Designing an antibody Fv against an Asp23/Gls24 family protein

The target was an Asp23/Gls24 family envelope stress response protein from Actinomycetes.

Target sequence: MSSHAGSADTDADLIAARVLAVPGVAGLHGGEFGEVATYLPGRRVLGVRLTDPGCAVHIVVAYPNNVVDVADAVHRAVAPLIAGPVTVTVEDVADSTAAAPADTLEGTSR

Starting Fv, numbered sequentially along each chain: VH: QVQLQQSGPELVKPGASVKISCKASGYTFSKYLMSWVKQRPGEGPEWIGRILPWNGKVSSTGKFKDKATLTADKSSNTAYIHLSSLTSEDSAVYFCARAKRIFAFAYWGQGTTLTVSS VL: DIQMTQSPASLSASVGEAVTITCRLSENDTELTAWYQQKQGKSPQLLVYRASNLEEGVPSRFSGSGSGTQFSLKINSLQPEDFGTYYCQHLYDDVYTFGGGTKLEIK

The predicted pose of the binder on its target:
């Protein structure tokens, strides 16, 4: 019996934190229908889908960063810790501002 | 069940080369990366590098870049480490290892003892 | 470049005692820490991953904790089968680094 539901310390949480720490990432994105997520008791981790044994990560890139460079950096940040293939998808590019930096996790998506 | 079966012990002379195998069973070999670890007597483990069997890509530390060549054969579910220009510093137990999903190695081969003696 | 210092290097304790083994990182980093037990002549066996999560089948007397630069493995109520060598492991920038080990002997 290891960590239980309700803990913020899941594999998906770790992956999300790693992605959000990459310079140029404005946020995680759940896909057009919110289908890219990891579902947990009472919550979800948007933009991270665990596959067996890899994962898919969907992000929003902060303008004016290069989309390819940011996606590559995200892949480099996540791939070393995941046993299988990692895919990174850029869903959108957003303007960033100094007054309201992009948050970490988003409960809604577009 | 996941099993990693390594080739038997090797006794070789300085300057020679050796190829150690790690045959995987109980899972889809091509879906999981495989790491190699060196452990000299009385010392802690030392990570050599890893191979992604699905595309053949290898990452290794600079220390082992010119010493170790990692390969994988998907048709036989076998990973290999080739060690070249052997010296007594290469005498160690070599392990293959794999994570379940995230970074920590849950599955280990039994180890292959390499002895390099003149 | 991250260095790990594992302490103590050796430890002697009696059955039933509690022991704590510590691993310090040279830089403040994430919870990408694991702990292994190794018996002489055998492969390492995973005990704890992501700092505090017990691997399946590991007795509950083992627990991991820590964050930032310091991580610990605690064994409550030491059993005869717990002697061996313990290693911490950390993943940083695509490189796995192991601690120097703690040899645990029965007093």
């Amino acid at each position: 019996m290891s960590s239980h539901a309700g803990s913020a310390d899941t594999d998906a949480d770790l992956i999300a934190a790693r992605v959000l720490a990459v310079p140029g990432v404005a946020g995680l994105h759940g896909g057009e229908f919110g289908e890219v997520a990891t579902y947990l008791p009472g919550r979800r981790v948007l933009g991270v889908r665990l596959t067996d044994p890899g994962c898919a990560v969907h992000i929003v890139v902060a303008y004016p960063n290069n989309v390819v460079d940011v996606a590559d950096a995200v892949h480099r940040a996540v791939a070393p810790l995941i046993a299988g293939p990692v895919t990174v998808t850029v869903e959108d590019v957003a303007d960033s501002t100094a007054a309201a930096p992009a948050d970490t996790l988003e409960g809604t998506s577009r | 069940q996941v099993q990693l079966q390594q080739s038997g012990p090797e006794l070789v002379k300085p300057g020679a080369s050796v190829k150690i195998s790690c045959k995987a069973s109980g899972y889809t070999f091509s879906k999981y990366l495989m790491s190699w670890v060196k452990q000299r007597p009385g010392e802690g483990p030392e990570w050599i590098g890893r191979i992604l069997p699905w595309n053949g890509k290898v990452s290794s530390t600079g220390k082992f870049k010119d010493k170790a060549t990692l390969t994988a054969d998907k048709s036989s579910n076998t990973a290999y480490i080739h060690l070249s220009s052997l010296t007594s510093e290469d005498s160690a137990v070599y392990f293959c290892a794999r994570a379940k999903r995230i970074f920590a190695f849950a599955y280990w081969g039994q180890g292959t003892t390499l002895t390099v003696s003149s | 470049d991250i260095q790990m210092t594992q302490s103590p290097a050796s430890l002697s304790a009696s059955v039933g005692e509690a022991v704590t083994i510590t691993c310090r990182l040279s830089e403040n980093d994430t919870e990408l820490t694991a702990w292994y037990q190794q018996k002489q002549g055998k492969s390492p066996q995973l005990l704890v991953y992501r700092a505090s999560n017990l691997e399946e089948g590991v007795p509950s007397r083992f627990s991991g904790s820590g964050s930032g630069t310091q991580f610990s493995l605690k064994i409550n109520s030491l059993q005869p089968e717990d002697f061996g060598t313990y290693y911490c492991q950390h993943l940083y920038d695509d490189v796995y680094t192991f601690g120097g080990g703690t040899k645990l002997e029965i007093k």

All structures and binding effects here were computed predictions, plausible but unmeasured.

Candidate 1. With phenylalanine in place of heavy Lys31 and methionine in place of light Leu54, the variant was predicted to perform worse than the starting design. Phenylalanine rested on target Pro53 as lysine had, and neither light residue made steady contact. Elsewhere, heavy Trp54 left target Gly84 and Pro85, and heavy Arg101 lost a hydrogen bond. Those losses may have mattered, but neither mutation could be singled out.

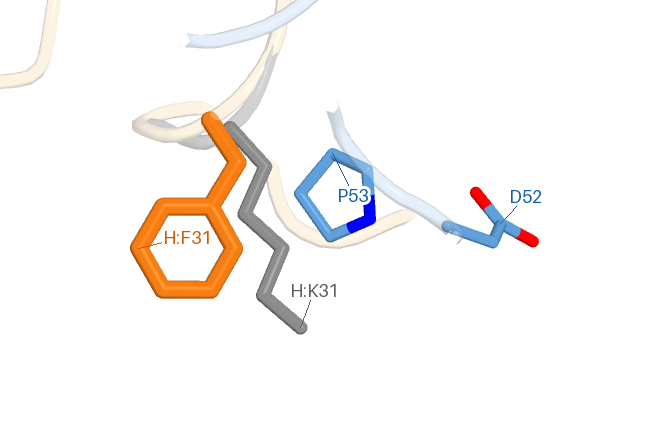
Phenylalanine in place of heavy Lys31 near target Asp52 and Pro53, with the old side chain gray, the new one orange and the target blue. These views use one predicted model apiece and draw its polar contacts as dashes; the text follows the consensus of the predictions, so the two can differ.

Candidate 2. The model suggested that arginine in place of light Asn53 raised affinity. In CDR-L2, asparagine had only grazed target Asp9. Arginine hydrogen-bonded to that residue's backbone, packed against target Thr10 and formed a salt bridge with target Asp11. A long, positive side chain apparently suited this acidic stretch, and the variant became the current lead.

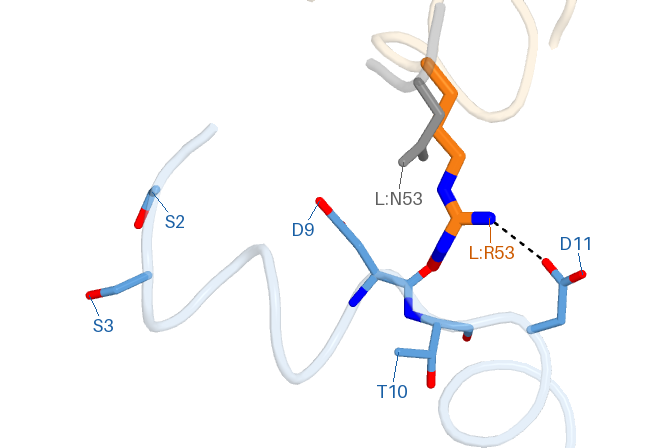
Arginine in place of light Asn53, with target Asp9, Thr10 and Asp11.

Candidate 3. Next came lysine in place of heavy Arg101, which left predicted binding about the same. In CDR-H3, arginine had touched target Asp11 and Leu50 and hydrogen-bonded to the backbone of target Thr51 and Pro53. Lysine kept only the main-chain hydrogen bond with target Ala83, so the side-chain contacts seemed dispensable here. The current lead was retained.

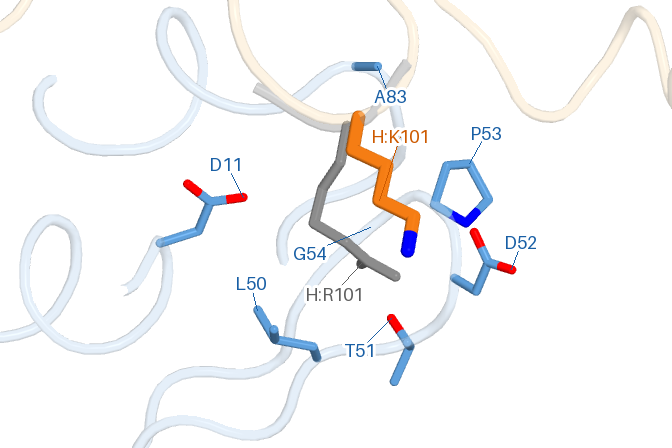
Lysine in place of heavy Arg101, with target Asp11, Leu50 to Gly54 and Ala83.

Candidate 4. The variant with tryptophan in place of heavy Arg101 fell below the current lead in the predictions. Tryptophan kept the bond to target Ala83, hydrogen-bonded to target Asp11 and lay against target Leu50, Pro53 and Gly54. Since lysine had fared better while touching less, the site perhaps preferred positive charge or flexibility to a rigid ring.

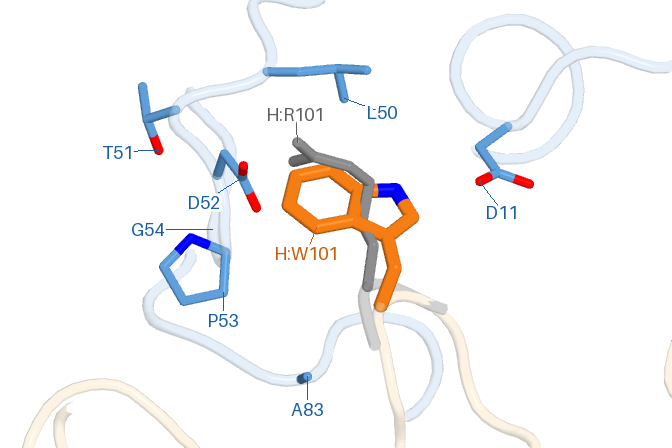
Tryptophan in place of heavy Arg101, with target Asp11, Leu50 to Gly54 and Ala83.

Candidate 5. According to the model, asparagine in place of heavy Ile102 with isoleucine in place of light Asp94 left affinity far lower. Heavy Ile102 had nestled among target Asp11, Leu14, Leu81 and Ile82, while light Asp94 had touched target Pro80. The variant could not be placed reliably on the target. A polar group on that largely hydrophobic patch was a plausible cause, though the pair left this open.

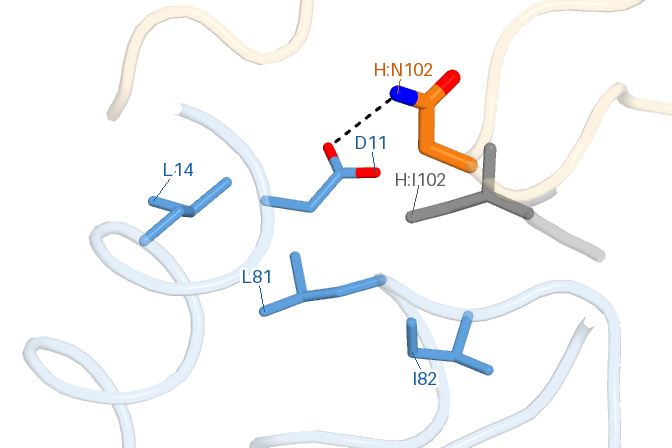
Asparagine in place of heavy Ile102, with target Asp11, Leu14, Leu81 and Ile82.

Candidate 6. Methionine in place of heavy Phe103 came with alanine in place of light Leu91. Computed binding hardly changed. Methionine kept the main-chain hydrogen bond to target Leu81 and extended its packing to target Ile82 and Ala83, whereas alanine gave up leucine's contact with target Leu81. Gains and losses may have cancelled, and neither mutation was kept.

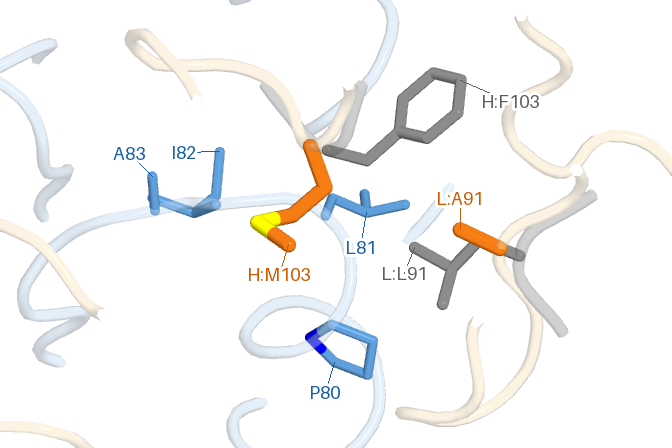
Methionine in place of heavy Phe103 and alanine in place of light Leu91, with target Pro80 to Ala83.

Candidate 7. With asparagine in place of light Arg50, the variant was expected to perform worse than the current lead. Arginine had hydrogen-bonded to the target backbone from Ala8 to Thr10, paired with target Asp11 and leaned on target Leu14. Asparagine only brushed the last two, presumably being too short, and had no charge to offer the aspartate.

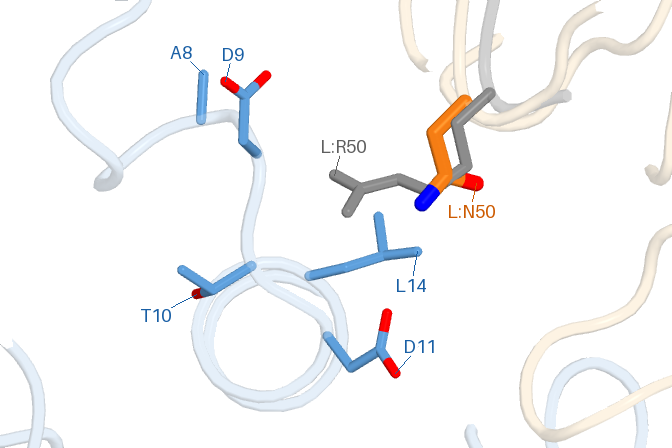
Asparagine in place of light Arg50, with target Ala8 to Asp11 and Leu14.

Candidate 8. The model put affinity far lower with arginine in place of heavy Tyr32 and glycine in place of light Glu31. Arginine turned tyrosine's hydrogen bond with target Asp52 into a salt bridge and still touched target Pro53. Glycine lost glutamate's packing on target Leu14. These small differences did not explain so large a drop, and a new salt bridge was evidently no guarantee of improvement.

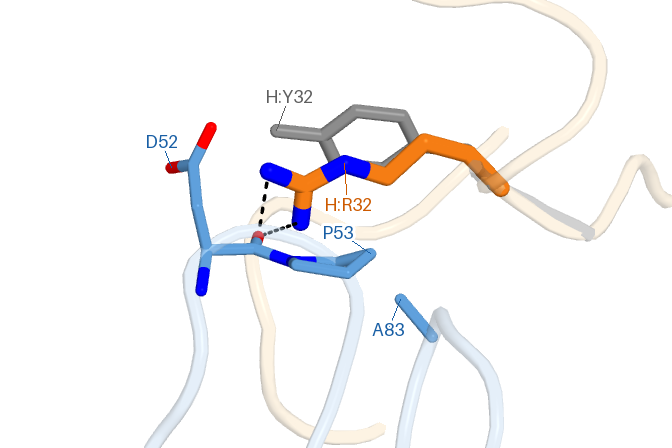
Arginine in place of heavy Tyr32, with target Asp52, Pro53 and Ala83.

Candidate 9. Alanine in place of heavy Ile102 was paired with histidine in place of light Arg50. Predicted binding suffered badly. Alanine scarcely reached the patch that isoleucine had covered. Histidine lay against target Thr10 and Leu14 but made none of arginine's hydrogen bonds or its salt bridge. Both losses probably contributed, in unknown shares.

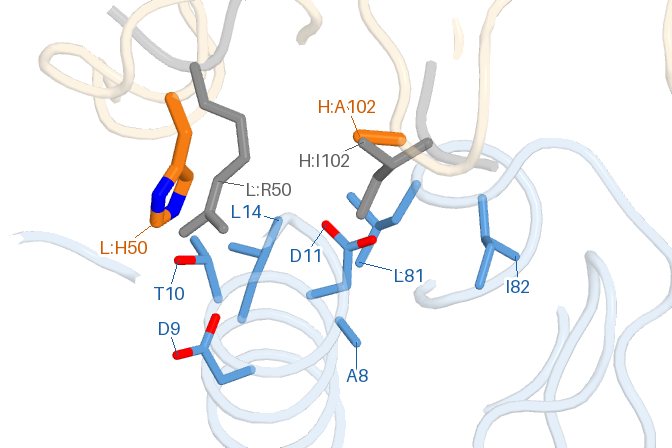
Histidine in place of light Arg50 and alanine in place of heavy Ile102, with target Ala8 to Asp11, Leu14, Leu81 and Ile82.

Candidate 10. The variant with proline in place of heavy Phe103 and tyrosine in place of light Arg50 was predicted to perform far worse than the current lead. No trustworthy binding arrangement emerged. Proline lacks a backbone NH and restricts a loop, which could have broken the main-chain bond to target Leu81, while tyrosine could not replace the salt bridge to target Asp11.

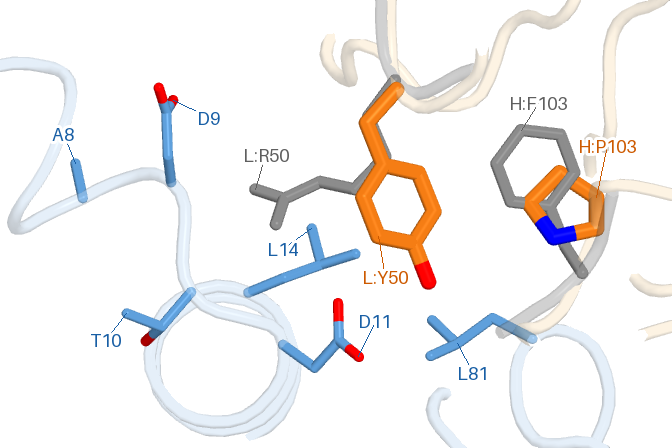
Tyrosine in place of light Arg50 and proline in place of heavy Phe103, overlaid on the earlier pose with target Ala8 to Asp11, Leu14 and Leu81.

Candidate 11. On its own, asparagine in place of heavy Ile102 left modelled affinity far lower. It made only glancing contact with target Leu81 and Ala83, and light Leu91 also slipped off target Leu81. This mutation was therefore enough to account for the drop in candidate 5, and the position appeared to need a sizeable hydrophobic side chain.

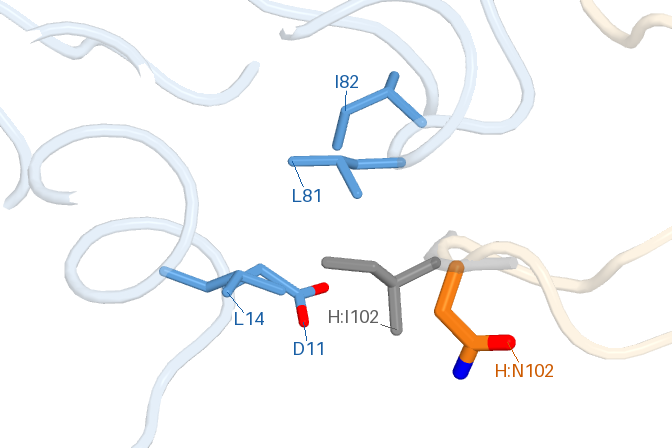
Asparagine in place of heavy Ile102, with target Asp11, Leu14, Leu81 and Ile82.

Candidate 12. Lysine in place of heavy Arg50 accompanied leucine in place of heavy Ile102. Together they helped predicted binding. Lysine, in CDR-H2, only skimmed target Pro80, much as arginine had. Leucine stayed on target Asp11 and Leu14 but left target Leu81 and Ile82, and the salt bridge to target Asp11 passed from light Arg50 to heavy Arg101. The contacts gave no clear reason for the gain, and neither mutation was tested alone. Both entered the current lead.

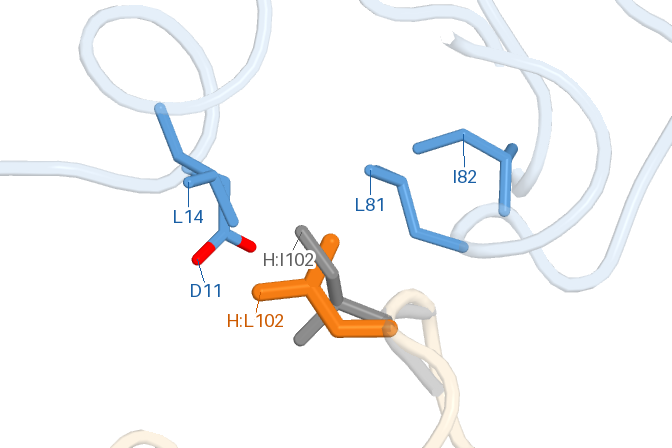
Leucine in place of heavy Ile102, with target Asp11, Leu14, Leu81 and Ile82.

Candidate 13. With phenylalanine in place of heavy Trp54 and lysine in place of heavy Arg101, the variant fell far below the current lead in the predictions. The smaller ring lost tryptophan's hold on target Gly84 and Pro85, and lysine again kept only the bond to target Ala83. Lysine's earlier tolerance cast suspicion on the ring, but this time it also removed a salt bridge to target Asp11.

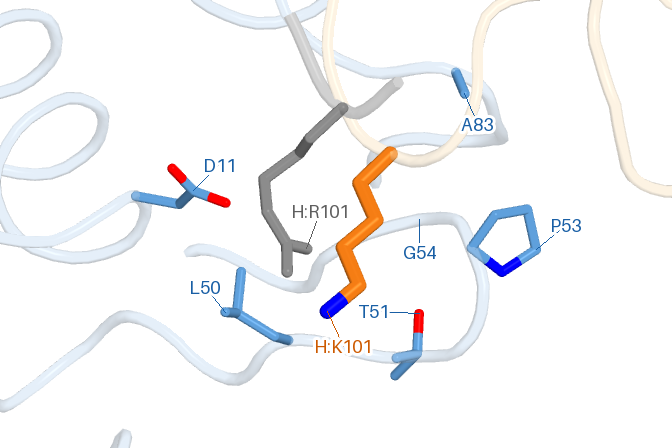
Lysine in place of heavy Arg101, with target Asp11, Leu50, Thr51, Pro53, Gly54 and Ala83.

Candidate 14. The model suggested that arginine in place of heavy Ala99 left affinity far lower. Alanine had hardly met target Ala83. Arginine packed against it and hydrogen-bonded to the backbone of target Pro80 and Ile82, but heavy Phe103 and light Leu91 both lost their packing on target Leu81. The large, charged side chain probably crowded its CDR-H3 surroundings.

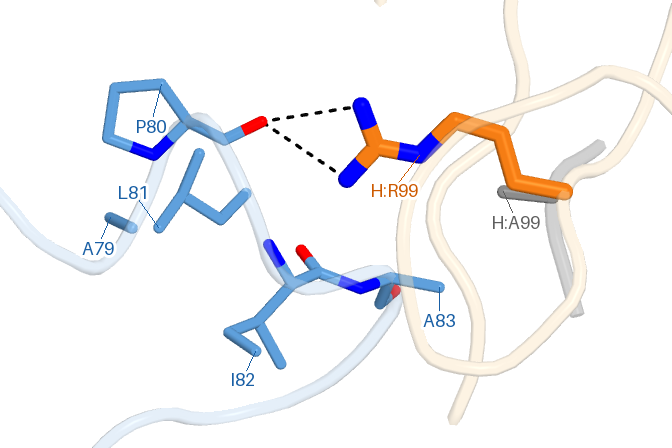
Arginine in place of heavy Ala99, with target Ala79 to Ala83.

Candidate 15. Phenylalanine in place of heavy Trp54 was combined with arginine in place of heavy Ala99. Expected binding fell sharply, and the model settled on no dependable complex. Arginine alone had already been very costly, so this revealed little about tryptophan's contact with target Gly84 and Pro85.

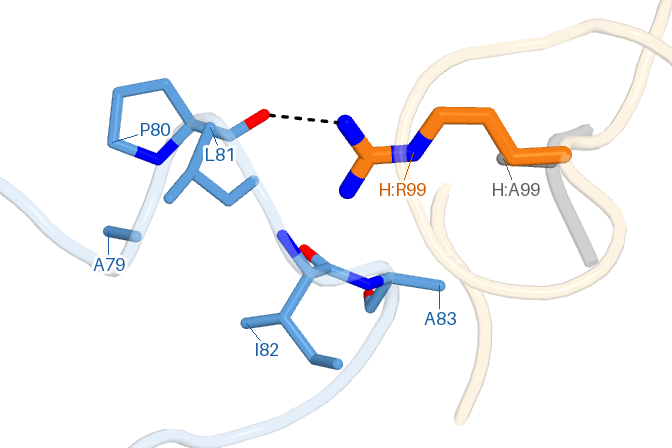
Arginine in place of heavy Ala99, with target Ala79 to Ala83.

The best design was candidate 12, carrying light Arg53, heavy Lys50 and heavy Leu102. It was predicted to bind far better than the starting design, with a confidently modelled interface.

Final sequence: VH: QVQLQQSGPELVKPGASVKISCKASGYTFSKYLMSWVKQRPGEGPEWIGKILPWNGKVSSTGKFKDKATLTADKSSNTAYIHLSSLTSEDSAVYFCARAKRLFAFAYWGQGTTLTVSS VL: DIQMTQSPASLSASVGEAVTITCRLSENDTELTAWYQQKQGKSPQLLVYRASRLEEGVPSRFSGSGSGTQFSLKINSLQPEDFGTYYCQHLYDDVYTFGGGTKLEIK

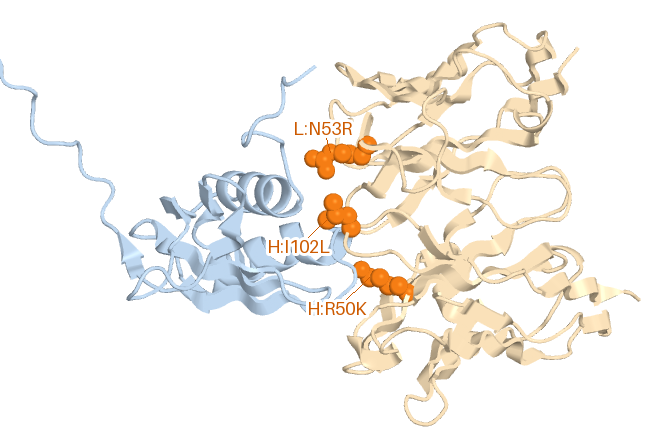
The final complex, with the target pale blue, the binder pale orange and the mutated side chains as orange spheres.

The predictions favored a substantial aliphatic side chain, leucine or isoleucine, at heavy 102, facing the patch around target Leu14. They favored arginines at light 50 and 53 beside the acidic stretch from target Asp9 to Asp11, and a long, positive residue at heavy 101. Main-chain hydrogen bonds from heavy 33 and 101 to target Ala83, and from heavy 103 to target Leu81, appeared to anchor the interface, with phenylalanine or possibly methionine at heavy 103. Heavy Tyr32 and Trp54 seemed worth keeping, although neither was changed alone.

The predictions argued against asparagine at heavy 102 or light 50, tryptophan at heavy 101 and arginine in place of the small heavy Ala99. On evidence from paired mutations only, they also discouraged alanine at heavy 102 and proline at heavy 103.